A phenylalanine sits in a loop at the binding site of this target, the HPr-rel-A system PqqD family peptide chaperone from an unclassified Sphingobium. The site also takes in a proline, several acidic residues and nonpolar side chains from strands and helices. The binder is a nanobody. Every statement about binding here comes from a prediction, and the structures too are computed, not measured.

Target sequence: MTVPTRYRAAPATDLIVRALDDITLIYHRPSSQTHMVASPVPEILDALRTTPLTAPLPEREGPGVGSERSEPPAHATQTPAQILTTLSTHFDLGDPATARPVIAAHLEEMVALGLIHRA

Starting nanobody, numbered sequentially rather than by an antibody scheme: QVQLQESGGGLVQAGGSLRLSCAASGSILGIYKMGWYRQAPGKEREFVATISFLGRTKYADSVKGRFTISRDNAKNTVYLQMNSLKPEDTAVYYCAVFTLSSGGGFKPKEYWGQGTQVTVSS

The two are predicted to dock like this:
Amino acid sequence: MTVPTRYRAAPATDLIVRALDDITLIYHRPSSQTHMVASPVPEILDALRTTPLTAPLPEREGPGVGSERSEPPAHATQTPAQILTTLSTHFDLGDPATARPVIAAHLEEMVALGLIHRA
Amino acid sequence: QVQLQESGGGLVQAGGSLRLSCAASGSILGIYKMGWYRQAPGKEREFVATISFLGRTKYADSVKGRFTISRDNAKNTVYLQMNSLKPEDTAVYYCAVFTLSSGGGFKPKEYWGQGTQVTVSS
């Protein structure tokens, strides 16, 4: 019996990201290492960082004003299935049964590089 | 290492169609881009089309609207559908695969097929 692994992006202050056409360079401050990555790694990282919050209503958001005093979660955790769902809204990844193991493999490599953490 | 197997070349009359295929095997997890290049006799190899892992395509201006690149992720295969072929499309077509090591480090690699002849008769 296995609970799906959950993942969270490394803190934004840990990473300096520079996209160069098909390749992205990521400097990981805690390790002082620079990593060269390509799709889908930058997109996975973006998916983990852009945890959806309800978009602010147009002006005069009277209802819900008090809840803004609470800090939103710094980083939501996500499973490979949730990440795949998010990526599939923007990209054609083909059959989910084929895509999920590929995404899961990339997630574990990103953990090894310090770009994301297991929750 | 990536191994490539190309197919689909041949002789076709102008205005006809061909579909090239290139299947990748071996260490395929690090592939971020696949594509097609061509070389006519006496000319430099030139870009035809590429497709990224997430489906972003690019085409040479000379083939836009006539050629379509696609990818079957389940088979790790890239295709080039060539329509409205012209004698100037005659060339050896090469499949190319671009990898990046997934364990870090800065080690991009390119793998090339043996090439398949496409001949378009007038």

In the starting model, Leu54 of the nanobody's CDR2 lies against that phenylalanine, target Phe91. Binder Lys33 and Lys58 form salt bridges with target Asp22 and Asp21, respectively, and Leu100 of CDR3 covers target Met36, Val37 and Ala38. Each round mutates the template, meaning the best nanobody so far.

Round 1 changes Pro108 to Arg in CDR3, and predicted binding holds level. The arginine leaves target Met36 for target Ile23, and binder Lys33 stops resting against target Asp22. This looks like an even trade, and the proline stays.

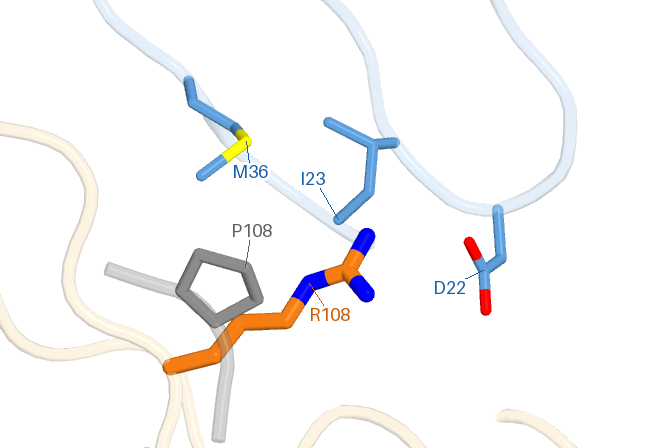
Pro108 to Arg beside target Asp22, Ile23 and Met36, with the old side chain gray, the new one orange and target residues blue. Here and below, any dashes link polar atoms that lie close in one sampled model; the text goes by what most predictions agree on, which may be fewer bonds.

Round 2, Ser102 to Asp in CDR3, is predicted to be harmless. The serine touches target Glu109, whereas the aspartate has no stable partner, plausibly because like charges repel. New contacts from binder Ala74 to target Thr98 and binder Leu100 to target Ile23 may compensate. The template is unchanged.

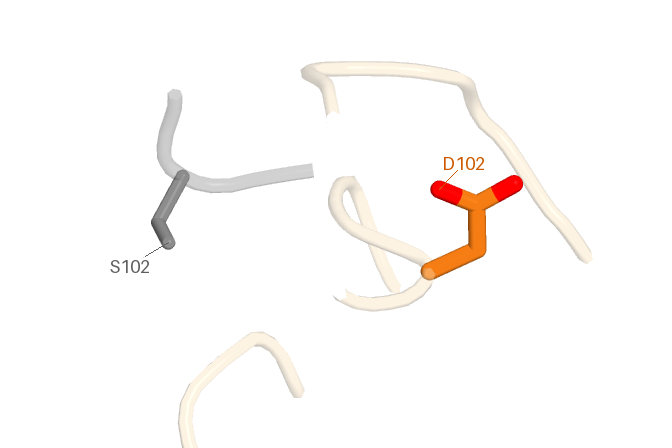
Ser102 to Asp, with the old binder overlaid on the new pose and no target residue near enough to draw.

Round 3 pairs Lys58 to Ser in CDR2 with Leu100 to Tyr in CDR3, and computed binding goes down. The serine gives up the salt bridge to target Asp21, while the tyrosine keeps target Val37 but loses Met36 and Ala38. Either loss could outweigh a new hydrogen bond from binder Arg56 to target Ser39. Neither mutation is kept.

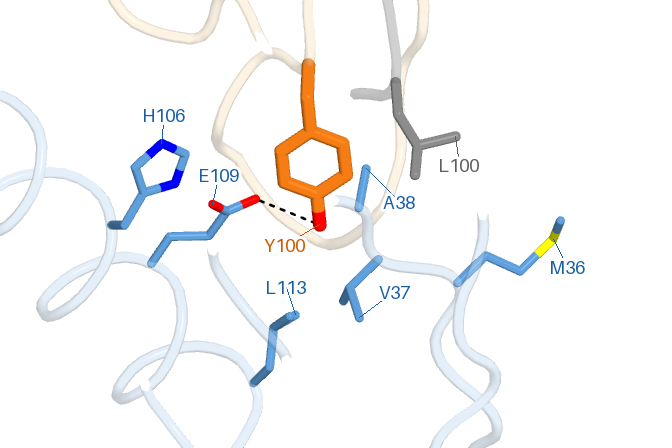
Leu100 to Tyr, with target residues including Met36, Val37 and Ala38.

In round 4, Lys58 to His and Gly105 to Ile give a predicted loss and are set aside. The variant cannot be placed reliably, so its contacts offer no explanation. A mostly neutral histidine would be a poor partner for target Asp21, but bulk at the CDR3 glycine, which has no regular target contact, could also disturb that loop.

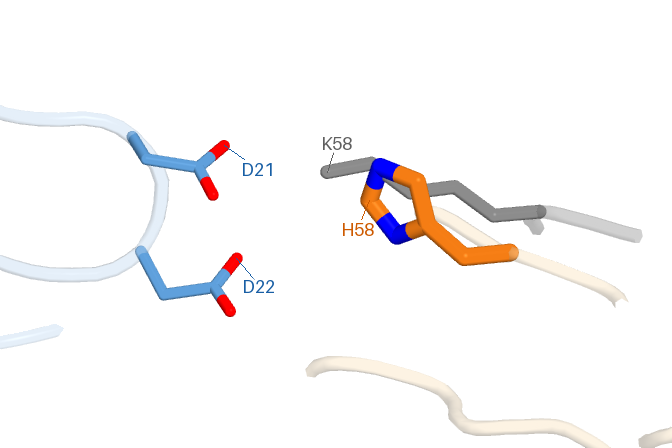
Lys58 to His near target Asp21 and Asp22.

Round 5 turns Tyr32 to Phe in CDR1, leaving predicted binding about the same. The ring still lies against target Ile23 and Ala38 but leaves Asp22, which gains a salt bridge from binder Lys58. The hydroxyl seems dispensable, though the template retains it.

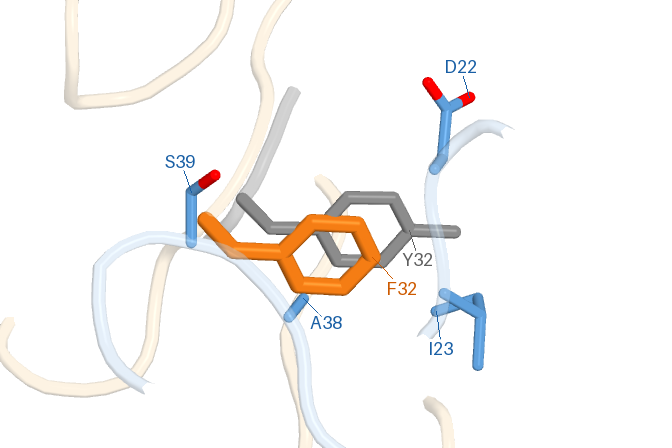
Tyr32 to Phe with target Asp22, Ile23, Ala38 and Ser39.

Round 6 changes Leu54 to Ile, and predicted binding is stronger. Isoleucine keeps the leucine's contacts with target Ser39, Pro40, Glu43, Phe91 and Leu93, and adds a backbone-to-backbone hydrogen bond with target Asp92. Elsewhere, binder Lys58, Ala74 and Leu100 pick up target Asp22, Thr98 and Ile23, respectively. Branching nearer the backbone may seat the loop better without sacrificing nonpolar bulk. This variant becomes the template.

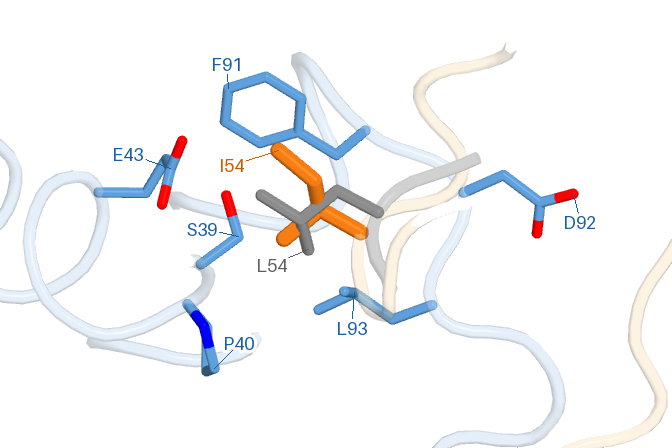
Leu54 to Ile among target Ser39, Pro40, Glu43, Phe91, Asp92 and Leu93.

Round 7, Ile54 to Thr with Gly55 to Leu, is predicted to diminish binding. The smaller, more polar threonine holds only target Glu43 and Phe91 and loses the backbone bond. The leucine leans on target Asp92, which the glycine only grazes, and the binder's framework Asn73 loses its hydrogen bond to the backbone of target Leu93. Poorer filling or a stiffer loop could be responsible, and both mutations are dropped.

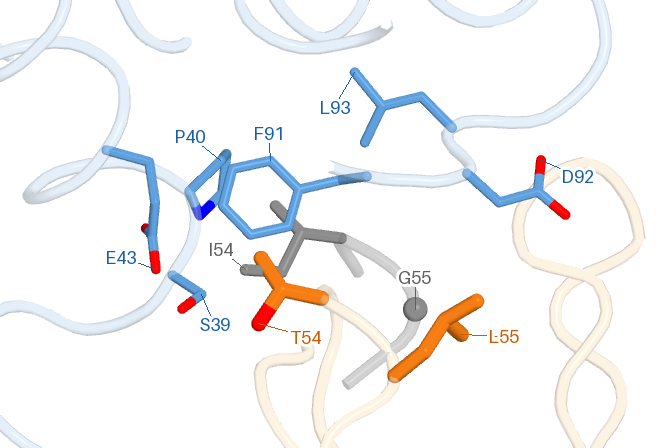
Ile54 to Thr and Gly55 to Leu, with target residues including Glu43, Phe91 and Asp92.

Round 8 combines Gly30 to Phe in CDR1 with Phe53 to Tyr in CDR2, and computed binding goes up. Where the glycine has no lasting contact, the new ring reaches target Ser39, Pro40, Val102 and His106. Binder Tyr53 keeps its predecessor's partners, target Pro40, Leu93 and Val102, while binder Leu29, Ile54 and Leu100 shed some packing. The added surface at position 30 is a plausible cause, but neither mutation is tested alone. Both enter the template.

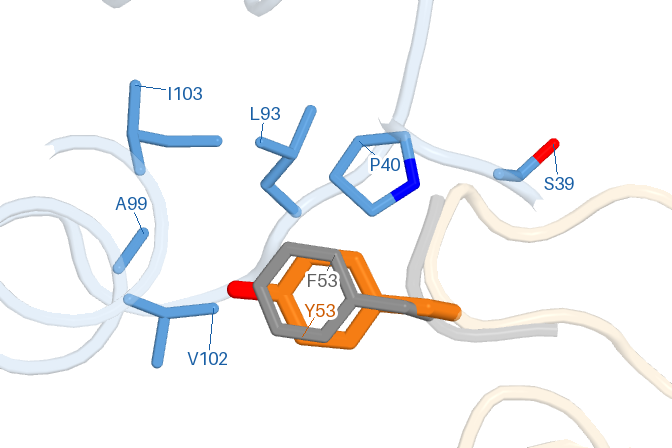
Phe53 to Tyr, with target residues including Pro40, Leu93 and Val102.

Round 9 makes Ile54 to Leu and, in CDR3, Phe106 to Trp, for a large predicted loss. The leucine gains target Leu93 but loses Ser39 and the Asp92 backbone bond, and binder Asn73 again loses its hydrogen bond. The tryptophan gives up the phenylalanine's contact with target Leu113 and finds no replacement. Either loop could be at fault, and the template stands.

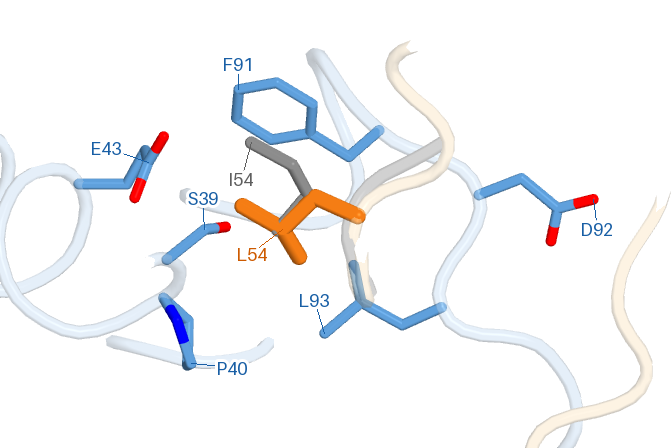
Ile54 to Leu, with target residues including Ser39, Phe91, Asp92 and Leu93.

Round 10, Phe106 to Gly, is predicted to boost binding. The contact with target Leu113 goes, and the glycine merely brushes target Met36. In CDR1, however, Leu29 gains target Val102 and a backbone hydrogen bond to target His106, while binder Phe30 trades target Pro40 and Val102 for Ala105. Removing the ring may let the nanobody settle against that helix. Binder Ile54 loses its bond to target Asp92, so that bond appears inessential. The glycine is carried forward.

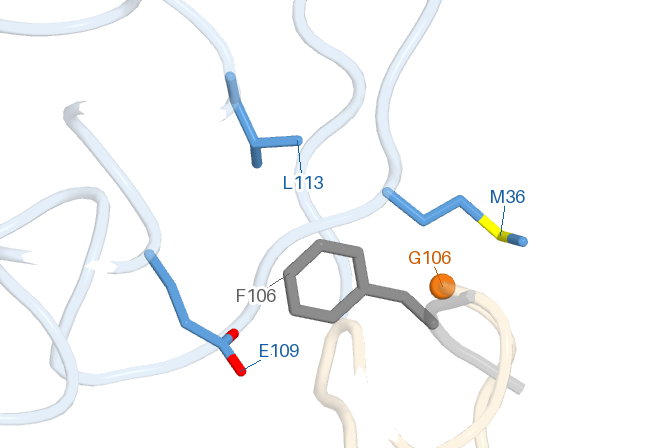
Phe106 to Gly near target Met36, Glu109 and Leu113.

With Ser101 to Leu in CDR3, round 11 leaves computed binding essentially unchanged. The leucine rests on target Glu109, which the serine hardly reaches. That glutamate loses contact with binder Phe30, and its hydrogen bond passes from the backbone of binder Ser102 to that of Gly103, while Ser102 bonds to the backbone of target Met36. The exchanges seem to cancel, and the mutation is not adopted.

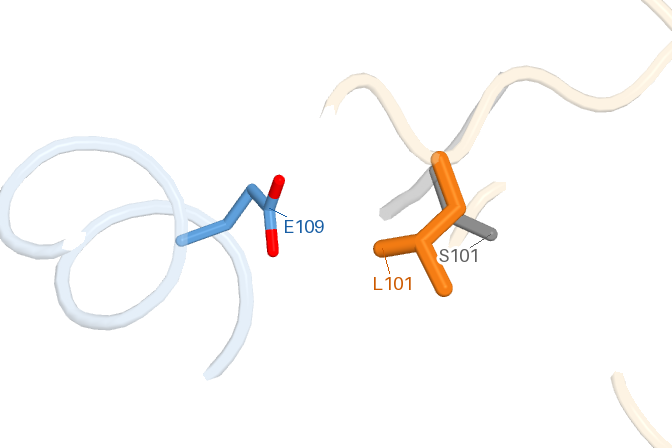
Ser101 to Leu beside target Glu109.

Round 12 changes Ile54 to Asn, and predicted binding is far weaker. The asparagine keeps none of the contacts with target Ser39, Pro40, Glu43 and Phe91. The pose shifts, separating binder Tyr53 from target Val102 and breaking the bond from binder Leu29 to target His106. A polar amide of similar size apparently cannot replace this hydrophobic anchor, so isoleucine stays.

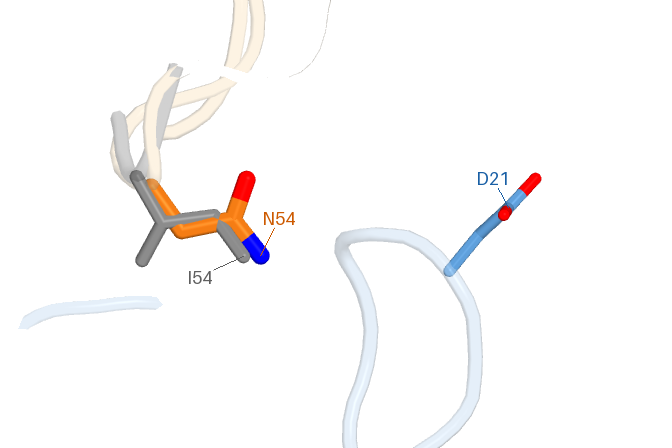
Ile54 to Asn with target Asp21, the old binder overlaid on the new pose.

Round 13, Tyr53 to Trp with Gly106 to Tyr, is predicted to be harmful. The tryptophan adds target Ala99 and Ile103 to the existing contacts, and the new tyrosine reaches target Met36 and Val37. Yet the CDR1 rearrangement of round 10 reverses, including the hydrogen bond to target His106. The larger rings may gain local contact at the expense of overall fit, and neither is kept.

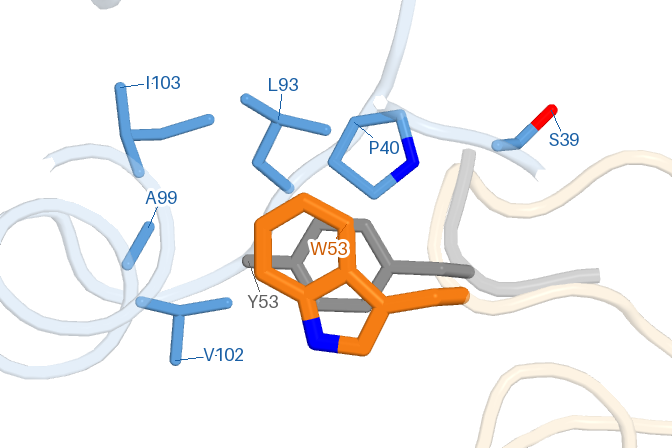
Tyr53 to Trp, with target residues including Pro40, Leu93, Ala99, Val102 and Ile103.

In round 14, Ser102 to Thr makes no clear difference to predicted binding. A backbone hydrogen bond to target Glu109 gives way to contact with target His106, apparently of similar worth. The template keeps its serine.

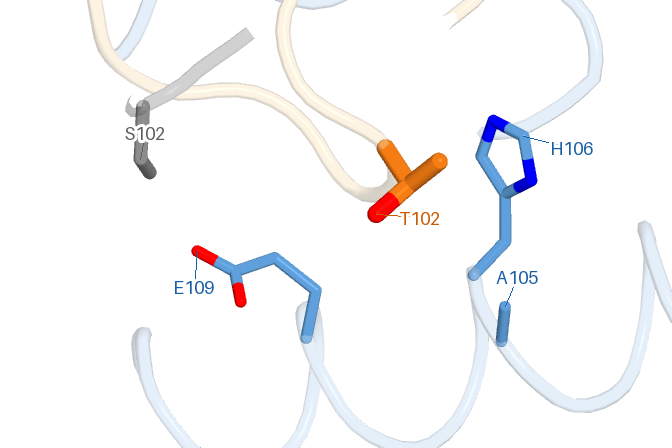
Ser102 to Thr near target Ala105, His106 and Glu109, the old binder overlaid on the new pose.

Round 15 turns Tyr32 to Arg, and computed binding falls sharply. The arginine still touches target Ile23 and Ala38 and adds a salt bridge to Asp22. However, binder Lys58 loses its own bridge to that aspartate, and binder Ser102 loses its bond to target Glu109. The extra charge may compete with the lysine while covering the nonpolar patch less well than a ring. Tyrosine remains.

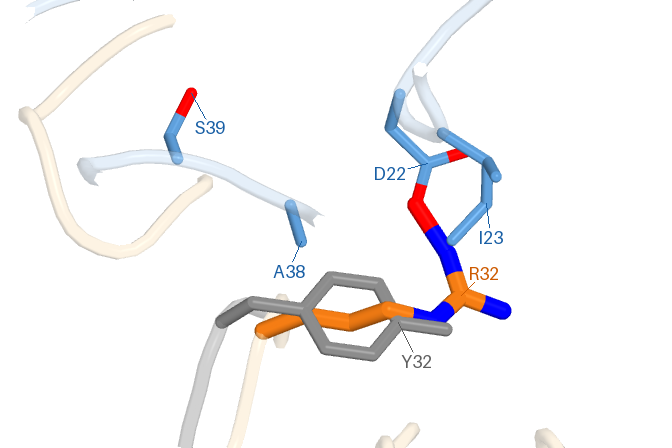
Tyr32 to Arg with target Asp22, Ile23, Ala38 and Ser39.

Round 16, Ile54 to Lys, brings a large predicted loss and is discarded. No dependable pose emerges from which to read contacts. Burying a charge against target Pro40 and Phe91 is probably costly, even with target Glu43 nearby.

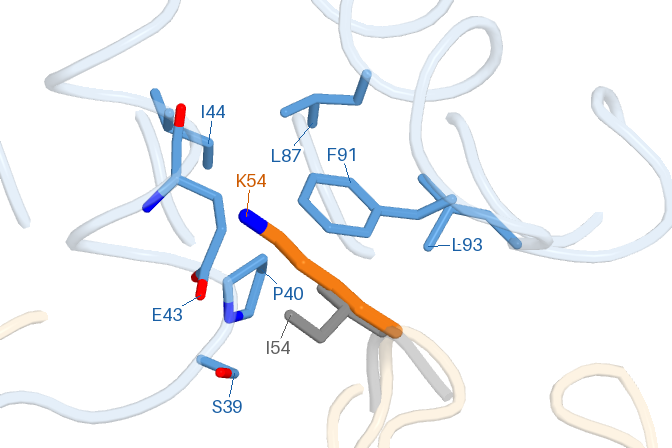
Ile54 to Lys overlaid on the earlier design's pose, with target residues including Pro40, Glu43 and Phe91.

Round 17 joins Tyr32 to Val with Lys58 to Thr, and predicted binding is much weaker. The placement is again uncertain. Valine may be too short to cover target Ile23 and Ala38, and threonine cannot form salt bridges with target Asp21 and Asp22, but their effects cannot be separated. The template is retained.

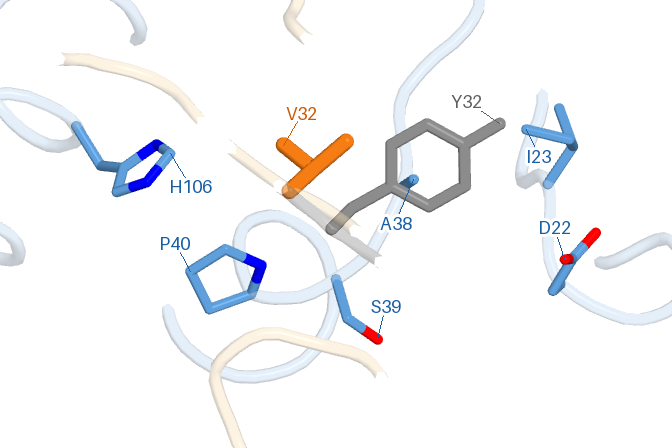
Tyr32 to Val, with target residues including Asp22, Ile23 and Ala38.

In round 18, Ile54 to Leu and Gly106 to Phe send computed binding steeply down. The leucine swaps target Ser39 for Leu93, and the phenylalanine meets target Val37, Val41 and Leu113. As in round 13, binder Leu29 loses target Val102 and His106, and binder Phe30 loses target Ala105. Each mutation undoes an earlier predicted gain, so both may contribute, and neither is kept.

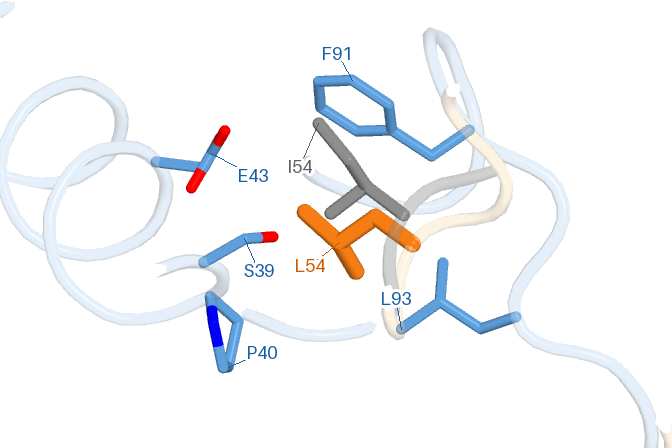
Ile54 to Leu among target Ser39, Pro40, Glu43, Phe91 and Leu93.

The best design is the template from round 10, carrying Gly30 to Phe, Phe53 to Tyr, Leu54 to Ile and Phe106 to Gly. Its predicted binding is far stronger than the starting nanobody's, and its interface is modelled with confidence.

Final sequence: QVQLQESGGGLVQAGGSLRLSCAASGSILFIYKMGWYRQAPGKEREFVATISYIGRTKYADSVKGRFTISRDNAKNTVYLQMNSLKPEDTAVYYCAVFTLSSGGGGKPKEYWGQGTQVTVSS

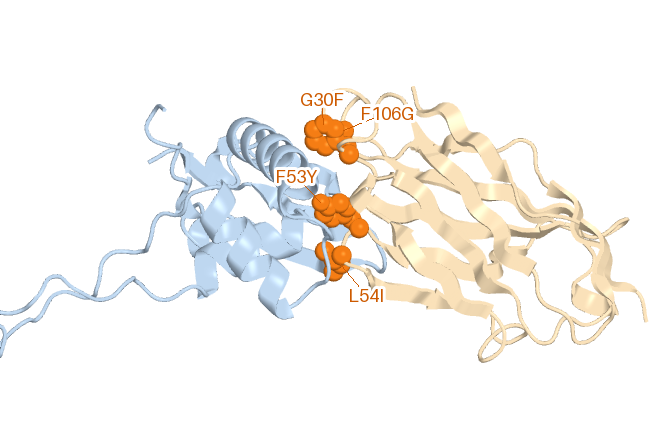
The final complex, with the target pale blue, the binder pale orange and side chains that differ from the start as orange spheres.

The predictions favor a binder anchored by isoleucine at position 54, against target Ser39, Pro40, Glu43 and Phe91. Polar or charged residues fare poorly there, and even leucine falls short. They also favor Phe30 and Tyr53, tested only as a pair, with binder Leu29 and Phe30 lying along the target helix from Val102 to Glu109. Position 32 suits a tyrosine or phenylalanine ring over target Ile23 and Ala38, and arginine there is best avoided.

Binder Lys33 and Lys58 meet the target's acidic Asp21 and Asp22 loop, and binder Leu100 covers target Met36 to Ala38. All look worth keeping, although Lys33 is never mutated and the others change only in paired mutations. Binder positions 101, 102 and 108 tolerate the substitutions tried, without predicted benefit. At binder position 106 the predictions prefer glycine to an aromatic ring, whose extra contacts come with a poorer modelled fit of CDR1 against the helix.